# Designing a minibinder against a bacterial DUF4351 protein

A methionine lies at the heart of a helical site on the target, a bacterial DUF4351 domain-containing protein. Leucines and alanines surround its flexible, nonpolar side chain, with arginines and glutamates nearby. All structures and binding effects here are computed rather than measured, so they may be mistaken.

Target sequence: MKGYEYQSDFAKKYVAQGRDLGRQEGRREGERAMLLRLLRARFGELPDAAVARIAGAETAALERWAERVLSAKTLADVLDGPS

Starting binder, 94 residues: PTLSERLMRALRRIRRKAEEAAARGEVEEARTILVSITWILLEFLLILSLPPEEREEPAEIFSDHVELVREALGEEFREEVAELRRLAERALAQ

The predicted pose of the binder on its target:
Amino acid sequence: MKGYEYQSDFAKKYVAQGRDLGRQEGRREGERAMLLRLLRARFGELPDAAVARIAGAETAALERWAERVLSAKTLADVLDGPS
Amino acid sequence: PTLSERLMRALRRIRRKAEEAAARGEVEEARTILVSITWILLEFLLILSLPPEEREEPAEIFSDHVELVREALGEEFREEVAELRRLAERALAQ
Repeated sequence: MKGYEYQSDFAKKYVAQGRDLGRQEGRREGERAMLLRLLRARFGELPDAAVARIAGAETAALERWAERVLSAKTLADVLDGPS
Repeated sequence: PTLSERLMRALRRIRRKAEEAAARGEVEEARTILVSITWILLEFLLILSLPPEEREEPAEIFSDHVELVREALGEEFREEVAELRRLAERALAQ
């Protein structure tokens, strides 16, 4: 994605603020997509409930699940594990 | 060494620095670093599992997390960040 340059310092600051907020949300959406792809590669087709759960997840849940992916033997180990 | 071995070496160095930060009581900084390392590892493994024509978008996500590490850690980790960037470039080049 490429933006265009603004002429004033005010407009540049406004665009930068919007890009920072978009970057944070884009990162979270990328993390959701990444986790879905990893889980599909490892466990095959995912139940709709698991897909919905990941699609609605906030950062903390995504972090917990990501940490479990490498050692998990089943999808439940990732999503429902010991904690 | 393989791309995976180079990745693990860089991530272990960053992890060690995060553990040192935690030992100094810098718990939130250490947590941020450790979470980023986890994502970087998973993202690189995904990139390697994909055909070359599908790697560009995941590599951008990888690069975003590498930049987060650079922002959090500053110049102390310059070598490790540069290595992570070279690994992404290498994976795109096949």

The binder's second helix supplies most of the starting interface. Its W39, L42 and L46 cover a surface that includes target M34, L38 and A66, while its third helix reaches target R27, G30 and E31. Each variant is made from, and compared with, the best design so far.

## Variant 1: L to K at position 46, L to F at position 68

The predicted effect of these changes on binding is a reduction. Binder L46, in helix 2, rests against target M34, R37 and L38, while binder L68, in helix 3, only grazes target R27. The variant cannot be placed reliably on the target. A charge in a nonpolar contact is a plausible cause, but this pair does not separate the two changes.

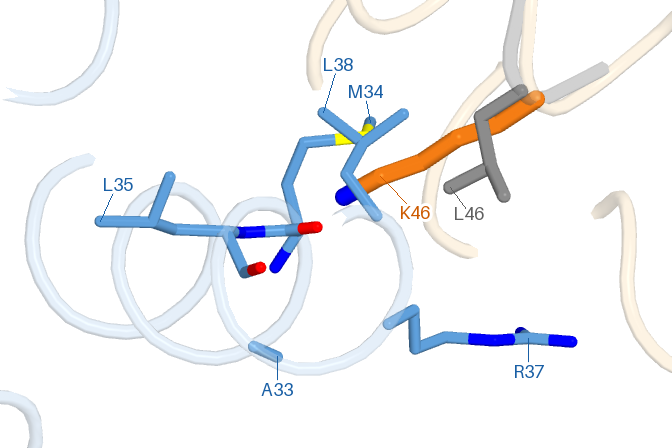
L to K at position 46, overlaid on the earlier pose, with the old side chain gray, the new one orange, and target residues including M34, R37 and L38 blue. The close-ups each come from a single predicted structure, whose polar contacts are dashed; the description keeps to bonds found in a majority of the models.

## Variant 2: E to S at position 43

Calculations indicate that this change strongly favors complex formation. Both side chains sit on helix 2 against target M34, where a small, neutral serine is probably easier to bury than a charged glutamate. Binder L45 also gains contact with target L70, and binder R31 loses its salt bridge to target E63. S43 is carried forward.

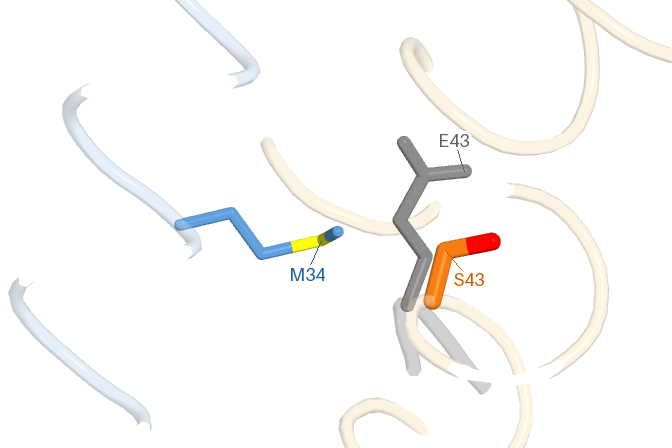
E to S at position 43, beside target M34.

## Variant 3: L to V at position 42, L to F at position 68

In this binder, the pair is predicted to reduce binding sharply. L42 reaches from helix 2 to target L38, A66, V69 and L70, whereas the shorter valine meets only M34. The binder shifts, bringing its F68 against target Y14 and Q17 and its R15 into salt bridges with target E63 and E67. These gains apparently cannot replace the lost central packing, though either change could be responsible.

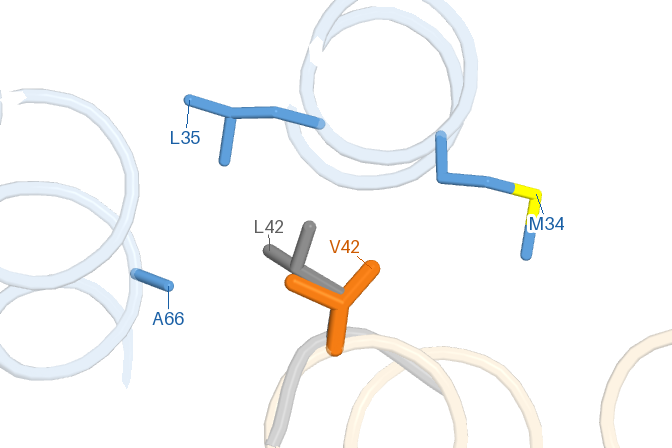
L to V at position 42 near target M34, L35 and A66, with the old binder overlaid on the new pose.

## Variant 4: V to R at position 35

With this change, the binder is expected to bind about equally well. V35, in helix 2, touches target E63, and arginine keeps that contact while adding a salt bridge. The cost of drawing both charges away from water may cancel their attraction. V35 stays.

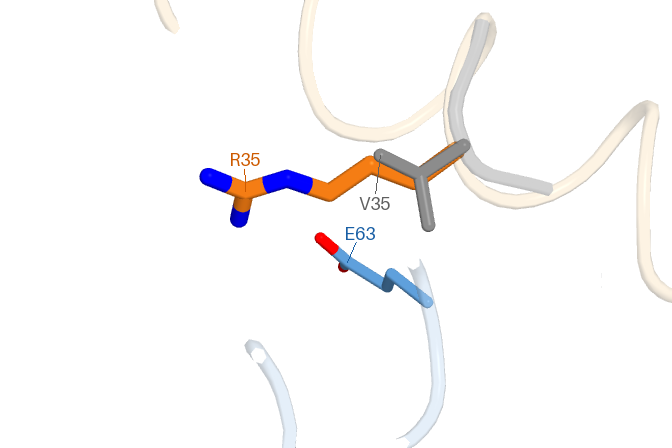
V to R at position 35, beside target E63.

## Variant 5: L to F at position 42

Following this change, the modelled binder binds more weakly. The pose moves, and phenylalanine lies against target E31, M34, L35 and A66, retaining only A66 of leucine's partners. Both side chains are nonpolar, so the difficulty is probably the ring's size and shape.

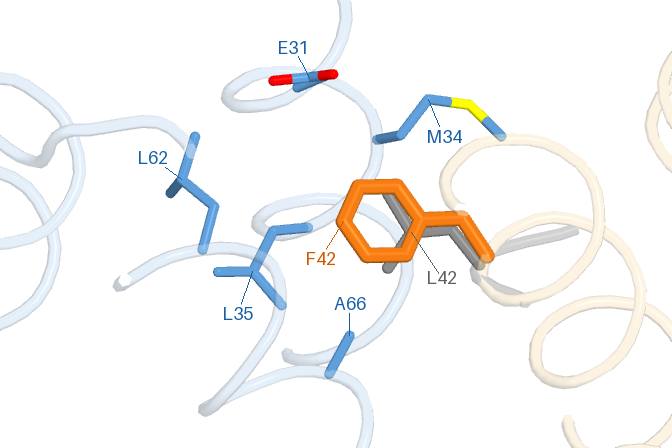
L to F at position 42 near target E31, M34, L35 and A66, with the old binder overlaid on the new pose.

## Variant 6: W to P at position 39, L to G at position 45

Against the best design so far, this variant ranks far higher for predicted binding. Both changes shrink helix 2 side chains. W39 covers target E31, M34, L62 and A66, while proline keeps only E31. L45 leans on target L70, while glycine scarcely reaches L38 and L70. Elsewhere, binder S4 meets target L70, and target E67 gains packing from binder L41 and a salt bridge from binder R15.

Proline and glycine usually destabilize helices, but removing bulk may let this one settle more favorably on the target. Neither change can be credited alone, and both are carried forward.

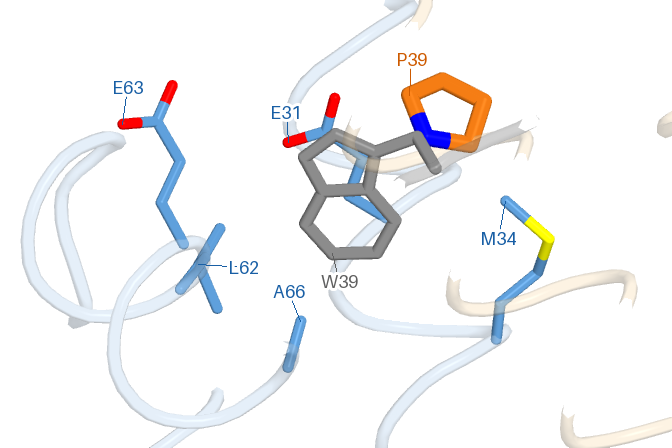
W to P at position 39, with target E31, M34, L62 and A66.

## Variant 7: E to D at position 54

The computed effect of this change is roughly neutral. E54, in helix 3, forms a salt bridge with target R37, which the shorter aspartate hardly reaches. That bridge therefore seems to contribute little, and the change is not kept.

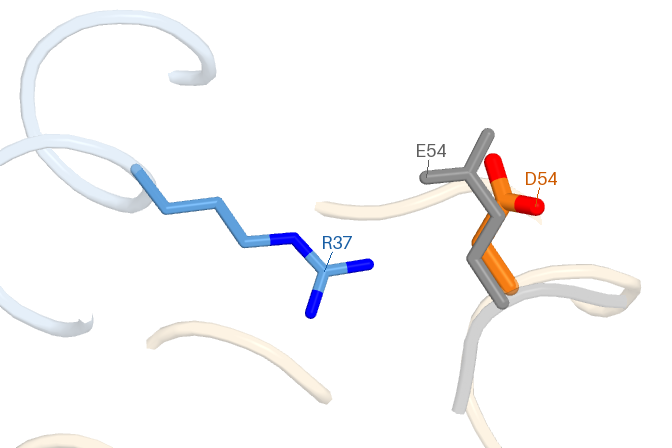
E to D at position 54, beside target R37.

## Variant 8: L to M at position 50, E to H at position 57

Calculations suggest that this pair is about neutral toward complex formation. The loop residue L50 skims target R37 and A41, and methionine settles against R37. Histidine, however, gives up the salt bridge from binder E57 to target R37 and finds no stable partner. The effects may be small or may cancel, and neither change is kept.

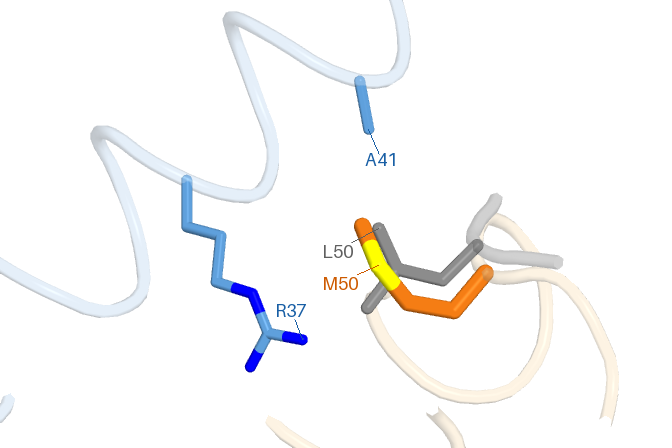
L to M at position 50, with target R37 and A41.

## Variant 9: L to V at position 42, I to L at position 61

In this binder, these changes reduce predicted binding. In the best design so far, L42 now sits among target E31, M34, L35 and A66. Valine keeps M34 and L35 and adds L38, but loses E31 and A66. Position 61, in helix 3, touches target M34 either way, and binder E54 loses its bridge to target R37. Valine's shorter reach is a likely cause, consistent with variant 3, although neither variant isolates it.

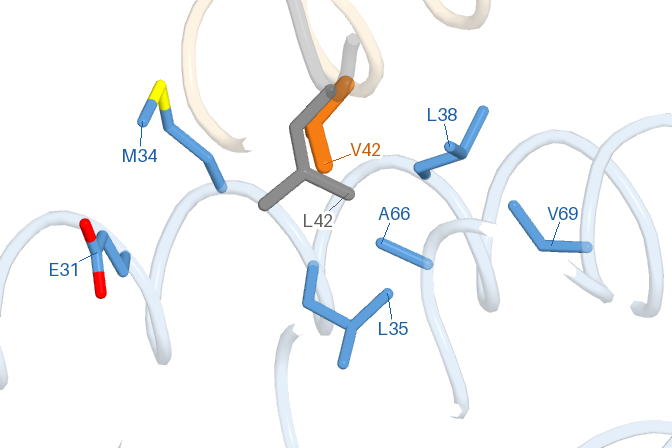
L to V at position 42, with target E31, M34, L35, L38 and A66.

## Variant 10: L to P at position 41, E to R at position 57

If both changes are made, the binder is expected to bind about as well as before. L41, in helix 2, contacts target A66, E67 and L70, and proline retains A66 and L70. Arginine loses the bridge that binder E57 makes to target R37. New contacts from binder M8 to target L70 and binder T38 to target L62 may compensate. Neither change is kept.

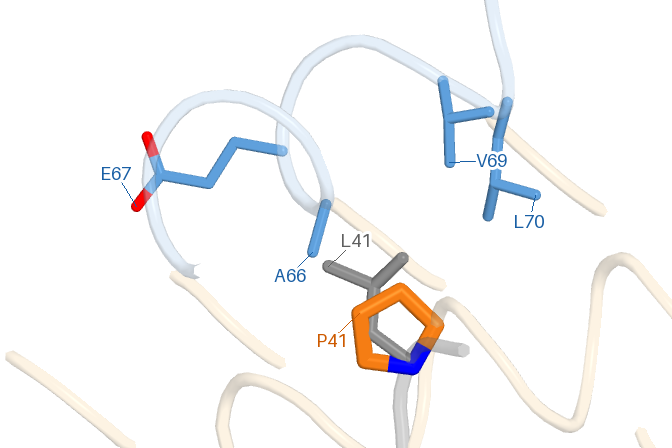
L to P at position 41, with target A66, E67 and L70.

## Variant 11: L to I at position 50

Following this change, modelled binding is about as strong as before. Either loop side chain only brushes target R37 and A41, so its shape probably matters little. Binder E57 loses its bridge to target R37 at no evident cost. L50 stays.

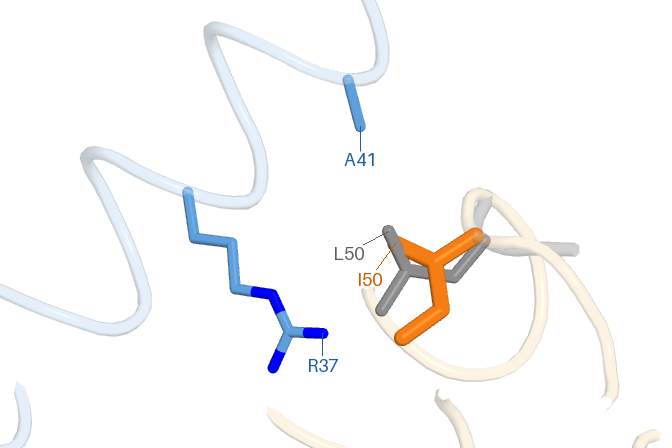
L to I at position 50, with target R37 and A41.

## Variant 12: L to I at position 46

Compared with the best design so far, this variant ranks lower for predicted binding. Isoleucine touches the same target residues as leucine, M34, R37 and L38, so its partners alone do not explain the result. Binder E54 loses its bridge to target R37, but variant 7 tolerates that loss. Branching closer to the backbone may simply fit this spot less snugly.

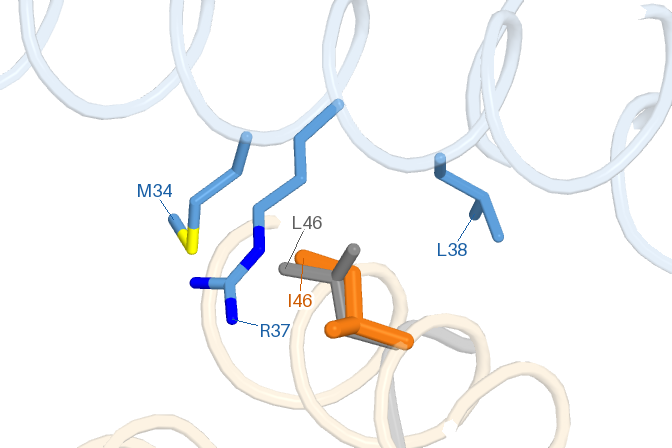
L to I at position 46, with target M34, R37 and L38.

## Variant 13: S to W at position 49, E to W at position 54

The predicted effect of the two tryptophans is about neutral. S49, in helix 2, is barely in contact with the target, whereas W49 lies against target L38 and R42. W54 gives up the salt bridge to target R37. The added packing brings no clear net benefit, and neither change is kept.

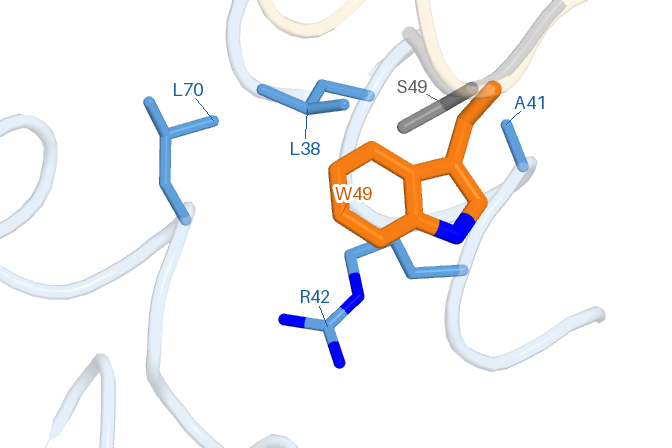
S to W at position 49, with target L38, A41, R42 and L70.

## Variant 14: T to I at position 38, L to F at position 46

Calculations indicate that this pair disfavors complex formation. T38, in helix 2, touches target E31, and isoleucine adds L62 and E63. F46 keeps target R37 and L38 but trades M34 for Q7. Binder R15 and S49 gain target E63 and R42, respectively, while binder E54 loses its bridge. Losing the contact between position 46 and target M34 may outweigh the gains, though the changes are not tested apart.

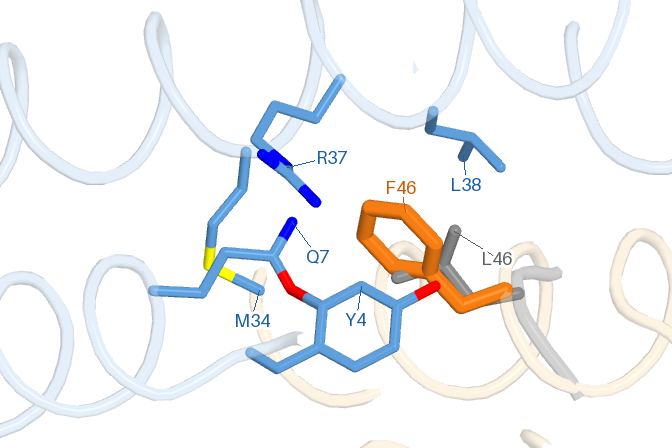
L to F at position 46 near target Q7, M34, R37 and L38, with the old binder overlaid on the new pose.

## Variant 15: L to I at position 41

In this binder, the change boosts predicted binding. Isoleucine keeps target A66 and L70 and lets go of E67. Proline has those same partners in variant 10 without a gain, so the contacts do not explain the improvement. Isoleucine's shape may suit this nonpolar patch better. I41 is carried forward.

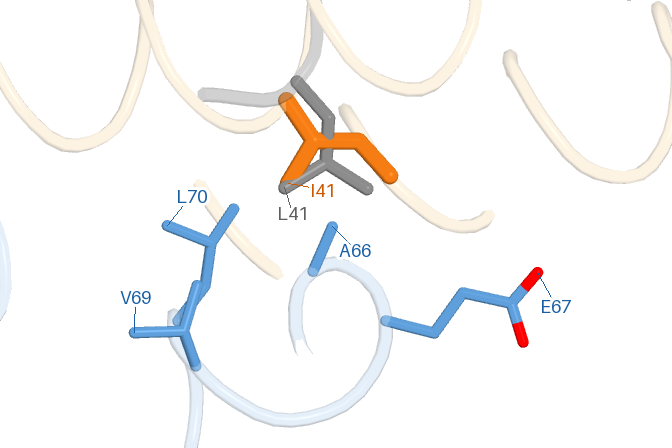
L to I at position 41, with target A66, E67 and L70.

## Variant 16: L to K at position 46

With this change, the binder is expected to bind far worse. Leucine nestles against target M34, R37 and L38, whereas the lysine variant has no dependable bound structure. Unlike variant 1, this one isolates the lysine. Its positive charge is probably unwelcome both on the nonpolar surface and beside target R37.

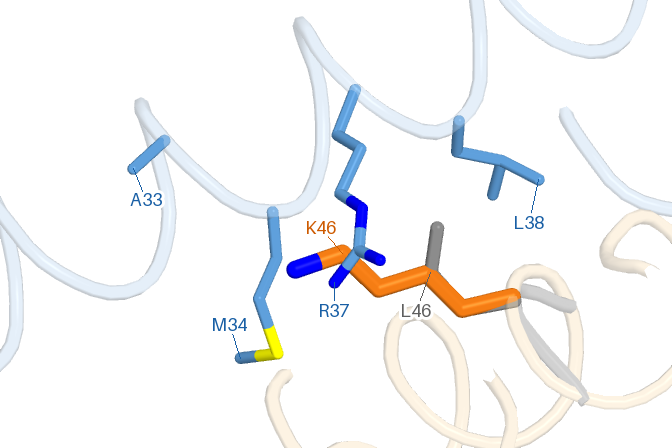
L to K at position 46, overlaid on the earlier pose, with target M34, R37 and L38.

## Variant 17: S to A at position 49

Following this change, computed binding is essentially unaltered. Both small side chains make only glancing contact with target L38, A41 and R42, suggesting that the serine hydroxyl adds little. S49 stays.

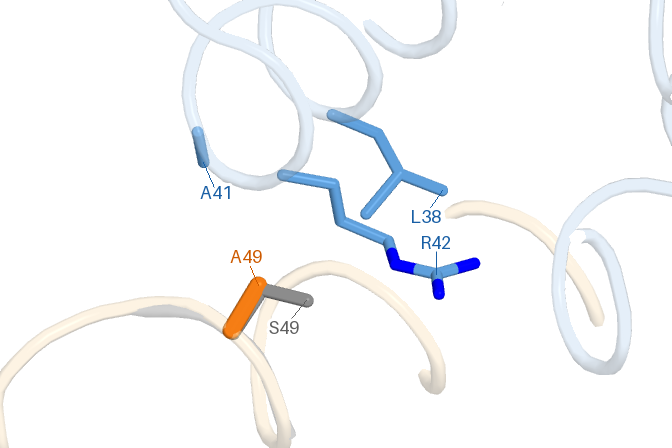
S to A at position 49, with target L38, A41 and R42.

## The resulting design

The best design overall ranks far above the start for predicted binding and has a confidently modelled interface. It carries W to P at position 39, L to I at position 41, E to S at position 43 and L to G at position 45.

Final sequence: PTLSERLMRALRRIRRKAEEAAARGEVEEARTILVSITPIILSFGLILSLPPEEREEPAEIFSDHVELVREALGEEFREEVAELRRLAERALAQ

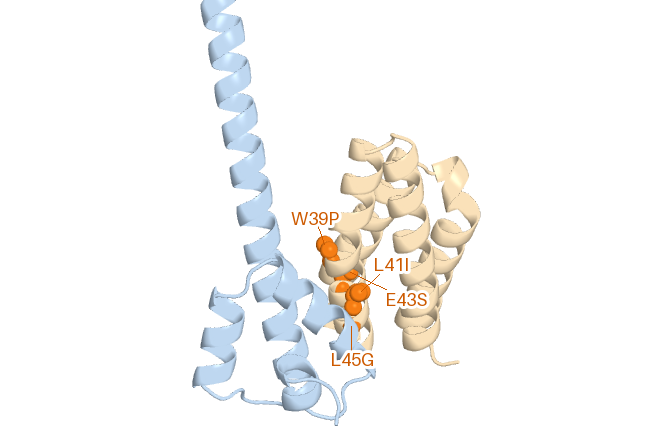
The final complex, with the target pale blue, the binder pale orange, and side chains that differ from the start as orange spheres.

## What this target wants from a binder

The predictions favor a closely fitted nonpolar core on binder helix 2. Leucine at position 42 meets target E31, M34, L35 and A66, leucine at 46 covers target M34, R37 and L38, and isoleucine at 41 rests on target A66 and L70. Binder I61 joins in on target M34 from helix 3. Around this core, they favor serine over glutamate at 43, and proline at 39 together with glycine at 45 over the bulky original pair.

The edges appear more forgiving. Binder positions 35, 49, 50, 54 and 57 accept the substitutions tried, and individual salt bridges to target R37 or E63 seem to matter little. The predictions argue most clearly against lysine at 46, and also against isoleucine there and phenylalanine at 42. Valine at 42 and phenylalanine at 46 are suspect too, though each is seen only alongside another change.